Nanobody variants against the MIF4G domain of rice nuclear cap-binding protein subunit 1

The target is the MIF4G domain of nuclear cap-binding protein subunit 1 from Oryza sativa subsp. japonica.

Target sequence: LLRIGDRCPEYGGSADHKEHIETCYGVLCREYEHSKDAMFEFLLQCADQLPHKIPFFGVLIGLINLENEDFSKGIVDTTHANLQDALHNENRDRIRILLRFLCGLMCSKVVLPNSIIETFEALLSSAATILDEETGNPSWQPRADFYVYCILASLPWGGSELFEQVPDEFERVLVGIQSYISIRRHFDDIAFSVFETDEGNSPNKKDFIEDLWERIQVLS

Starting nanobody (VHH): EVQVVESGGGLVQPGGSLRLSCAASGFSFSDTEGEMGWYRQAPGNQHERVAIIGPYGFKYYPDSVKGRFTISRDNAKNTGYLQMNSLKSEDTAVYYCATWIQTRSGKEYEYWGQGTQVTVSS

Modelled complex:
């Protein structure tokens, strides 16, 4: 299993770190009062462009939560609402960023690990539904692969914490991923799989999802 | 001890229906179990996959039975099912339930039942 961020709350330890936290704390509290949507999009943009600072923003939100439970509840609720919308619209980049952000919030104790598990289980169920609806398609089912990809892409940021806090539930998700890969191979026995791109000059990247799954298991 | 036992086979007219059951013991389909599936073998033929179901409901059917057969399981009864509709003479075979269990350490275990005969004839 992957171990991601052994010390999420300890992001940055220099003297500048304390002063920077105080400045960001003031800005976030002020922005919360004026525009929650703008602040949320700023945090997501930071999570996308500065992923190494996600633990830092988790600490800030956690500190604000100690004094204002409505603030962190608002962030969590907005994150879940945006994730549902992104899933409905199949906005791949936004889903990836939102899941990464949720994992950061989990590591900072703002989000319960079981909430992440429930999200992953919903993604697996969605993949199963898509597979059932499209079993007659002779070509490619990239939509189902995408939901499993979202889980796999999140594990570097959340996998270690999930393993430590909710190991049985996390194992259930991992078995689900393996089950998807196994079922997917049965389709490959019948027809050639085509990835979402037309990069077919080299066959050494035939199965993107299997390759990613193997790399994630090695990183633990 | 892990064991799977099939039932529900029999003689049926073309166009008829049968429901096969696969009762499992020694493990639970709902938690850490791998795939379960139905296979069949007619005299003189090799084993053919008929239906596979995994955790979270991932399913597979070959074209020969798609739309006619439905695999399912009831986690509360620890039992898998194969609903076979619109049966044809070509469906005549011995039907086997099989399960694959994968442990956390990566070990895989495969268990097969004894088989149940399905005969479709007018």
């Amino acid at each position: 299993l992957l171990r991601i961020g052994d010390r999420c709350p300890e992001y940055g330890g220099s003297a500048d770190h304390k002063e920077h936290i105080e400045t960001c704390y003031g800005v976030l509290c002020r922005e919360y009062e004026h525009s929650k949507d703008a602040m949320f999009e700023f945090l997501l943009q930071c999570a996308d462009q500065l992923p190494h600072k996600i633990p830092f923003f988790g600490v800030l939100i956690g500190l604000i939560n100690l004094e204002n439970e409505d603030f962190s509840k608002g962030i969590v609720d907005t994150t879940h609402a945006n994730l549902q919308d992104a899933l409905h619209n199949e906005n791949r980049d936004r889903i990836r960023i939102l899941l990464r952000f949720l994992c950061g919030l989990m590591c900072s104790k703002v989000v319960l690990p079981n909430s992440i598990i429930e999200t992953f289980e919903a993604l697996l169920s969605s993949a199963a539904t898509i597979l059932d609806e499209e079993t007659g398609n002779p070509s490619w089912q990239p939509r189902a692969d995408f939901y499993v990809y979202c889980i796999l892409a999140s594990l570097p940021w959340g996998g270690s914490e999930l393993f430590e806090q909710v190991p049985d539930e996390f194992e259930r998700v991992l078995v689900g991923i393996q089950s998807y890969i196994s079922i997917r191979r049965h389709f490959d026995d019948i027809a050639f799989s085509v990835f979402e791109t037309d990069e077919g000059n080299s066959p050494n990247k035939k199965d993107f999802i299997e390759d990613l799954w193997e790399r994630i298991q090695v990183l633990s | 001890e892990v064991q799977v036992v099939e039932s529900g086979g029999g003689l049926v007219q073309p166009g008829g229906s049968l429901r096969l059951s696969c009762a499992a013991s020694g493990f639970s389909f709902s938690d850490t179990e791998g795939e379960m599936g139905w296979y069949r073998q007619a005299p003189g033929n090799q084993h053919e996959r008929v239906a596979i179901i995994g955790p979270y409901g991932f399913k597979y059917y070959p074209d020969s039975v798609k739309g006619r057969f439905t695999i399912s399981r009831d986690n509360a009864k620890n039992t898998g099912y194969l609903q076979m509709n619109s049966l044809k003479s070509e469906d005549t075979a011995v039907y086997y339930c099989a399960t694959w269990i994968q442990t956390r350490s990566g070990k895989e275990y495969e268990y097969w039942g004894q088989g149940t005969q399905v005969t479709v004839s007018s």

The site is mostly helical, centred on target stretches Glu121 to Thr135 and Asp168 to Phe187, and mixes nonpolar, polar and charged side chains. Numbering runs sequentially along each chain, not by an antibody scheme, and residues are the binder's unless marked as the target's. All structures and binding changes described here are computed predictions, not laboratory observations. Each mutant is built on and compared with the working design, the best variant so far.

1. Q: What does P55Y do in CDR2? A: It ranks slightly higher and becomes the working design. Pro55 rests against target Ser179, whereas Tyr55 reaches target Val175 and hydrogen-bonds to that serine through its backbone. Proline has no backbone NH and restricts the loop, so removing it may matter as much as adding the ring.

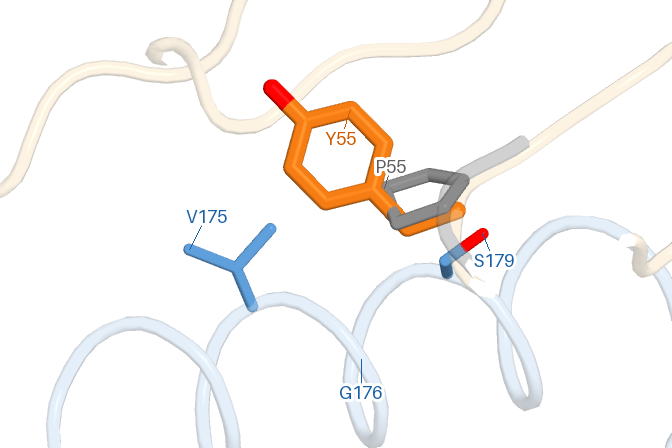
P55Y beside target Val175, Gly176 and Ser179, with the old side chain gray, the new one orange and target residues blue. Throughout, dashed lines are the polar contacts of just the one model drawn; some don't hold up in repeat predictions, and the text doesn't count them.

2. Q: How does G57Y+F58E fare in CDR2? A: It ranks about level and is not kept. Phe58 lies on a largely nonpolar patch including target Leu124, Ala127, Ala128, Tyr180 and Ile183. The mutant docks differently: Glu58 hydrogen-bonds to target Tyr149, and Tyr57 meets target Asn201 and Pro203. The tie therefore does not show that the original patch accepts a charge.

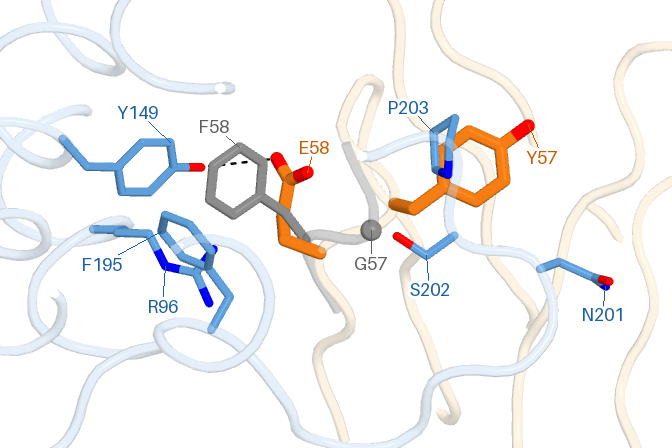
G57Y+F58E near target Tyr149, Phe195, Asn201 and Pro203, with the old binder overlaid on the new pose.

3. Q: What follows from T32I+Q102Y? A: The pair comes out ahead in the prediction and is carried forward. In CDR3, Gln102 only grazes target Gln178, while Tyr102 lies against target Ser182 and hydrogen-bonds to it, as Glu35 loses its own bond there. CDR1 position 32 makes no lasting contact either way. The tyrosine offers a plausible explanation, but neither substitution is tested alone.

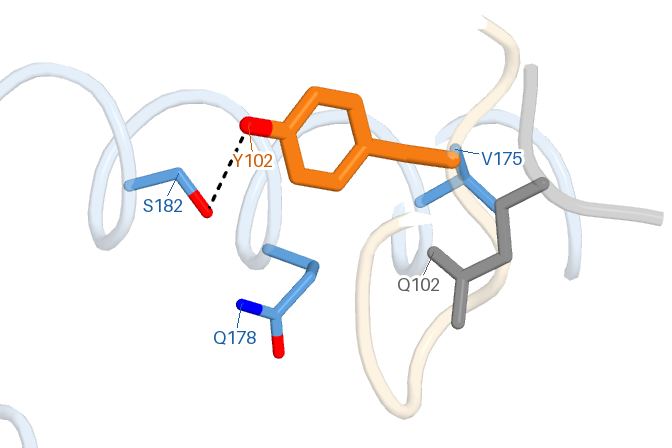
Q102Y near target Val175, Gln178 and Ser182, with the old binder overlaid.

4. Q: Where does Y56W+T103H rank? A: Far lower, and it is dropped. Tyr56 in CDR2 hydrogen-bonds to target Glu121 and touches target Leu124 and Gly176, while Thr103 in CDR3 is peripheral. The mutant cannot be placed reliably. Tryptophan's bulk and missing hydroxyl may be responsible, though His103 could contribute.

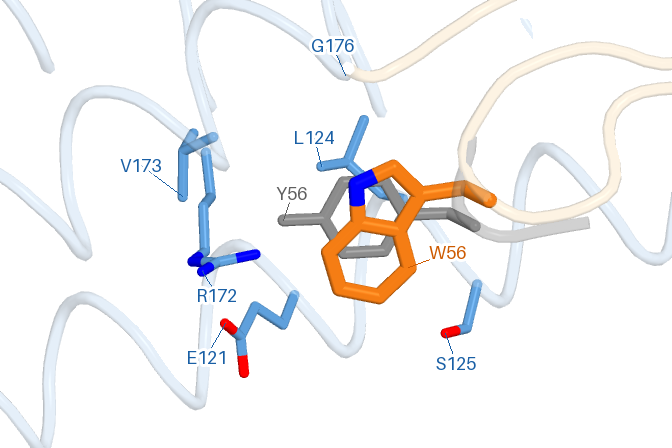
Y56W among target Glu121, Leu124, Arg172 and Gly176.

5. Q: What is the effect of Y55Q+G57V+F58L? A: It falls far behind in the prediction. Tyr55 covers target Val175, Gly176 and Ser179, and Phe58 covers the nonpolar patch. With both rings and the flexible Gly57 replaced, no dependable binding mode emerges. Lost packing is a reasonable guess at the cause.

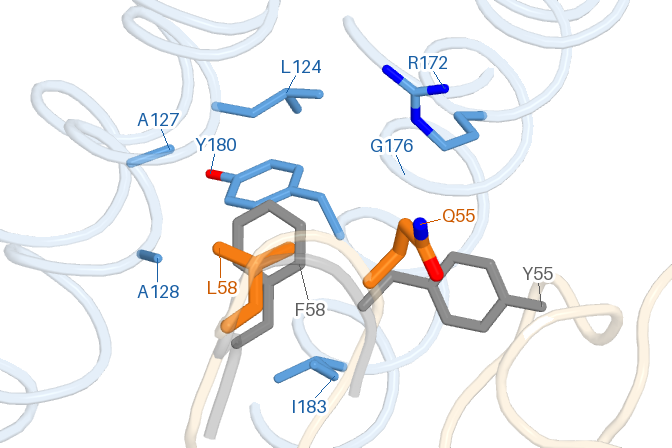
Y55Q+F58L near target Leu124, Ala128, Gly176 and Tyr180.

6. Q: How does Y55L+G57N+E108R compare? A: It ranks higher, and all three substitutions stay. Leu55 preserves the tyrosine's packing and backbone bond to target Ser179, so a ring seems unnecessary. Asn57, like glycine, just brushes target Ala128, and position 108 stays out of contact. Elsewhere, Glu35 regains its bond to target Ser182, and framework Arg49 bonds to the backbone of target His186. No single substitution can take the credit.

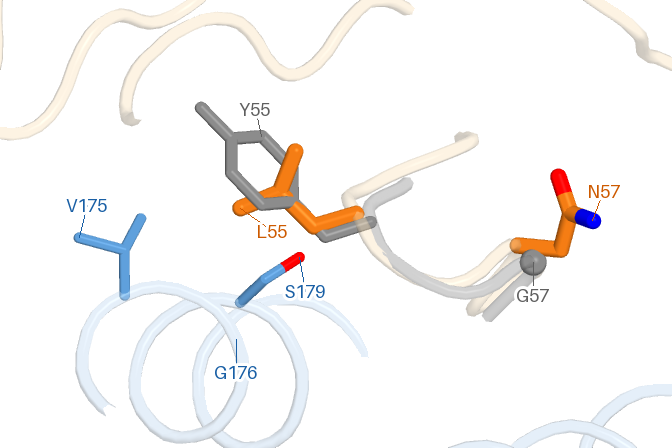
Y55L+G57N with target Val175, Gly176 and Ser179.

7. Q: What happens with G54V+L55N+F58N+Y60Q? A: This mutant ranks far lower. Leu55 and Phe58 pack against the target helices, and Tyr60 against target His186 and Phe187. All become polar amides, while valine adds bulk at position 54, near target Ser179. The placement turns uncertain, probably because CDR2 loses so much nonpolar surface.

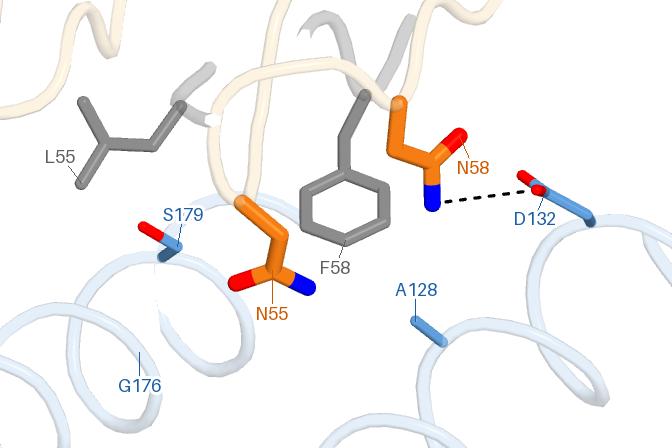
L55N+F58N near target Ala128, Asp132, Gly176 and Ser179, with the old binder overlaid.

8. Q: What does I32Y do in CDR1? A: The ranking is essentially unchanged, so isoleucine stays. In the working design Ile32 now touches target Glu171 and Val175, whereas Tyr32 finds no stable partner. Either that packing matters little or gains elsewhere, such as Glu33 against target Arg172, offset it.

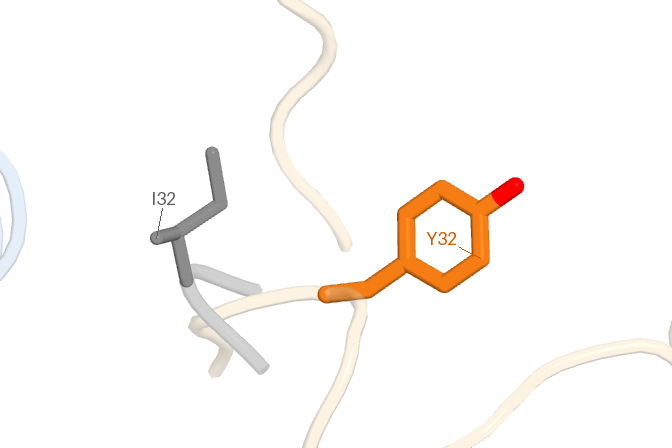
I32Y with the old binder overlaid and no target residue near enough to draw.

9. Q: How does E35L+F58L+T103D fare? A: It comes out far behind in the prediction. Of the target patch under Phe58, Leu58 retains only Ala128 and Tyr180. Leu35 in CDR1 trades the bond to target Ser182 for contact with target Ser179, position 103 stays unengaged, and Arg49 loses its hold on target His186. Thinner coverage of the patch is a likely contributor.

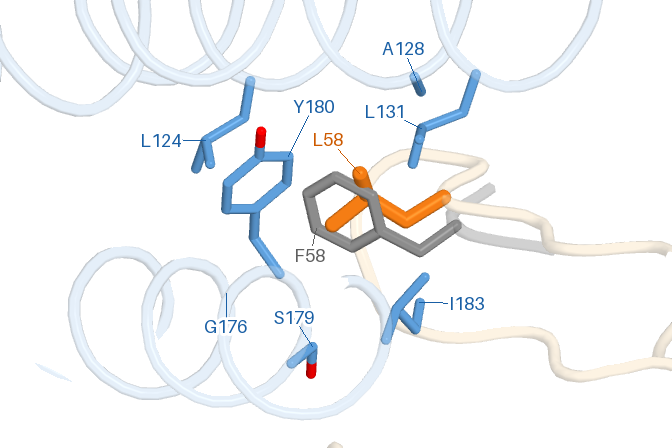
F58L among target Leu124, Ala128, Tyr180 and Ile183.

10. Q: Where does I32Y+L55F+R104N land? A: It ranks lower. Phe55 reproduces the leucine's contacts, Tyr32 again disengages, and Asn104, like the arginine, only skims target Glu171. Both Glu35 and Tyr102 lose interactions with target Ser182. Since I32Y alone is neutral, the other substitutions are suspect, but the contacts do not single one out.

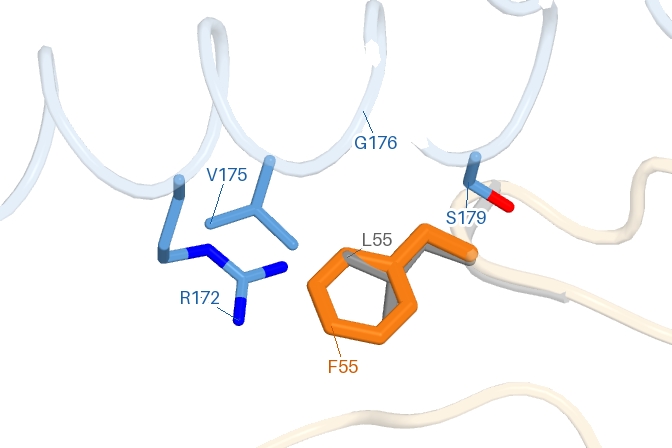
L55F beside target Arg172, Val175, Gly176 and Ser179.

11. Q: What comes of F58L+K107E? A: The pair ranks far lower. Leu58 keeps target Ala128, Ser179 and Tyr180 but gives up target Leu124, Ala127, Leu131 and Ile183. Position 107 has no lasting contact before or after. Leucine appears too small to span the patch, although an effect of the charge reversal cannot be excluded.

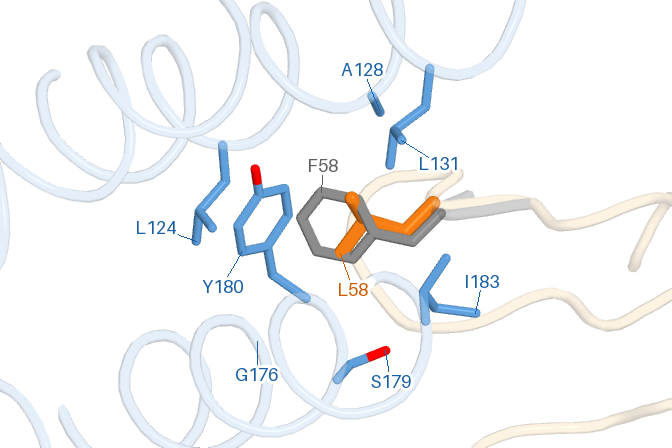
F58L with target Leu124, Ala128, Leu131, Tyr180 and Ile183.

12. Q: What does I52L do in CDR2? A: It probably ranks lower and is set aside. Both isomers touch target Ile183 and His186. However, Glu35 loses its contacts with target Ser182 and Ile183, and Arg49 its bond to the target His186 backbone. Moving the side chain's branch may unsettle these neighbors.

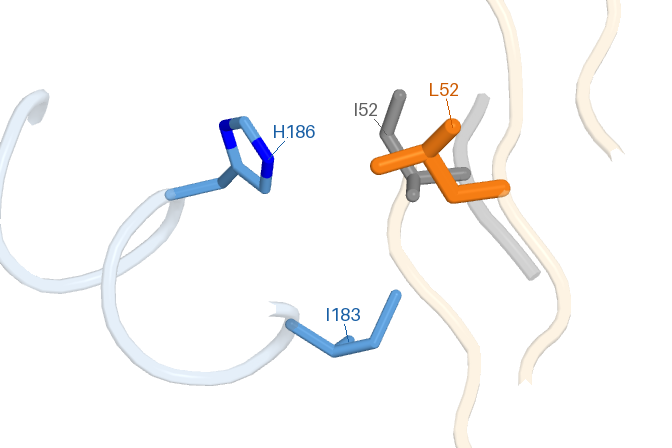
I52L beside target Ile183 and His186.

13. Q: How does E35L+N57G+K107R compare? A: The prediction puts it behind. Leu35 sits against target Ser179 and Ile183 but cannot make the glutamate's bond to target Ser182. Position 57 remains marginal and 107 unengaged. Ile52 also slips off target His186, and Leu55 packs less against target Ser179, so several small losses may add up.

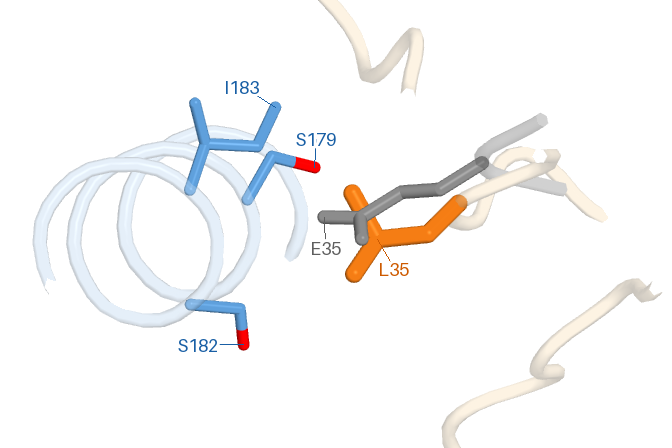
E35L near target Ser179, Ser182 and Ile183.

14. Q: What is the result of I52L+L55H+F58H? A: It ranks far lower. The original residues form a nonpolar face reaching from target Leu124 to target His186, and the mutant has no trustworthy docked position. Histidine, though aromatic, is probably too polar to take over that packing, and I52L may add to the cost.

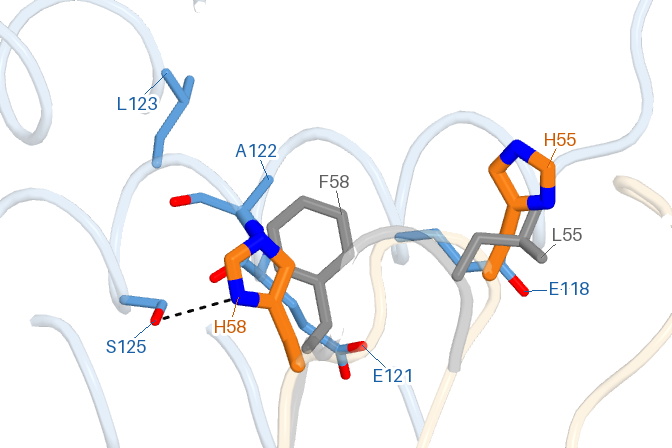
L55H+F58H near target Glu118, Glu121 and Ser125, with the old binder overlaid.

15. Q: What does D31F do in CDR1? A: It comes out slightly ahead in the prediction and is kept. Asp31 has a backbone hydrogen bond to target Arg172, yet Phe31 has no persistent contact. Any benefit seems indirect: Leu55 now reaches target Arg172 and Arg104 forms a salt bridge with target Asp168, although Glu35 loses its bond to target Ser182.

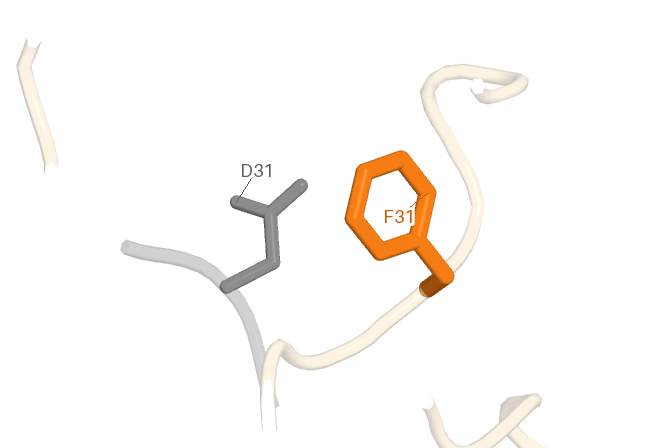
D31F with the old binder overlaid and no target residue within drawing range.

16. Q: How does E33I+E35L+W100T+T103D fare? A: It ranks higher and becomes the working design. Glu35, by now hydrogen-bonded to target Ser179, gives way to a leucine lying on target Ser179 and Ile183. Positions 33 and 100 stay out of steady contact, and 103 still grazes target Glu171. Ile32 gains target Arg172, and Tyr56 gains target Val173. E35L also appears in lower-ranked mutants, so its value may depend on its companions.

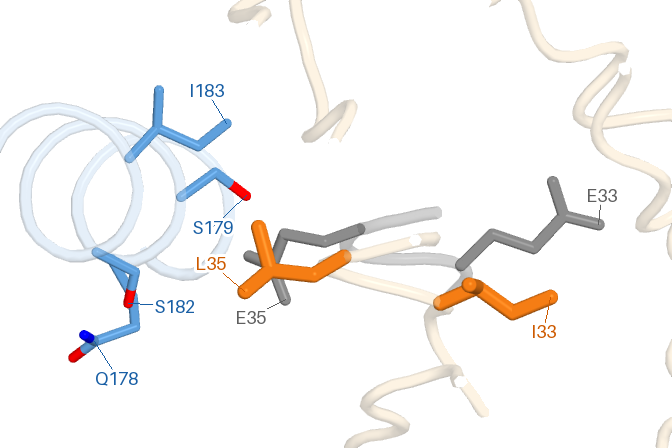
E33I+E35L with target Gln178, Ser179, Ser182 and Ile183.

17. Q: What follows from F31D+F58L+Y102R? A: The mutant comes out behind in the prediction. Arg102 keeps the tyrosine's contact with target Val175 and adds a salt bridge to target Glu171, while position 31 stays free. The binder shifts, with Leu58 exchanging target Leu124 and Ala127 for target Ser179 and Ile183, and Arg49 losing its bond to target His186. These changes may outweigh the new charge pair.

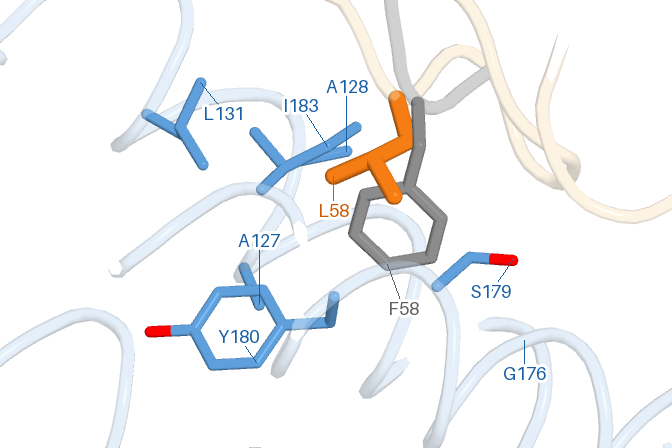
F58L among target Ala127, Ala128, Ser179, Tyr180 and Ile183.

18. Q: What does G106H do in CDR3? A: It ranks about even and is not adopted. Gly106 hardly reaches target Glu171, whereas His106 hydrogen-bonds to target Glu171 and Gln217 and touches target Leu174 and Val175. Packing lost by Arg49 and Tyr56 may cancel the gain. Added contacts do not guarantee stronger predicted binding.

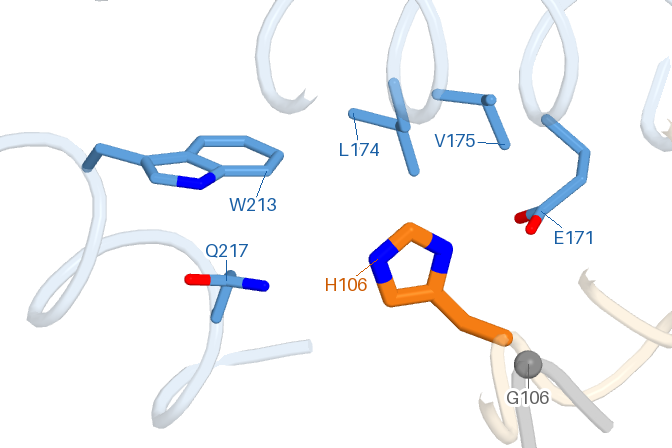
G106H near target Glu171, Leu174, Val175 and Gln217.

The best design overall is mutant 16, which ranks far higher than the start and has a confidently predicted interface. It carries D31F+T32I+E33I+E35L+P55L+G57N+W100T+Q102Y+T103D+E108R.

Final sequence: EVQVVESGGGLVQPGGSLRLSCAASGFSFSFIIGLMGWYRQAPGNQHERVAIIGLYNFKYYPDSVKGRFTISRDNAKNTGYLQMNSLKSEDTAVYYCATTIYDRSGKRYEYWGQGTQVTVSS

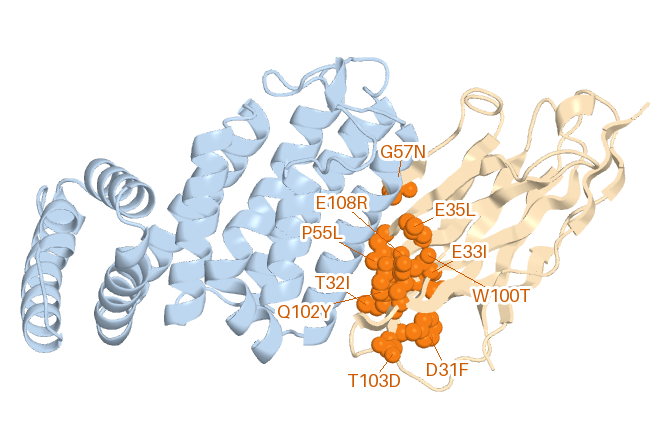
The final complex, with the target pale blue, the binder pale orange and side chains that differ from the start as orange spheres.

The predictions favor an interface carried mainly by CDR2. Phenylalanine at 58 spans target Leu124, Ala127, Ala128 and Tyr180. Tyrosine at 56 combines packing with a hydrogen bond to target Glu121. Position 55 suits a residue such as leucine, which covers target Val175 and Gly176 while its backbone bonds to target Ser179. Ile52, Tyr60 and framework Arg49 gather around target His186.

Around this core, the top-ranked design has nonpolar contacts from Ile32, Leu35 and Tyr102, with salt bridges from Lys59 to target Asp132 and from Arg104 to target Asp168, though their separate value is unproven. The predictions argue against making the CDR2 face polar or shrinking Phe58: every mutant replacing that residue, always alongside other substitutions, ranks lower or docks differently. Even conservative changes at 52 and 56 call for caution.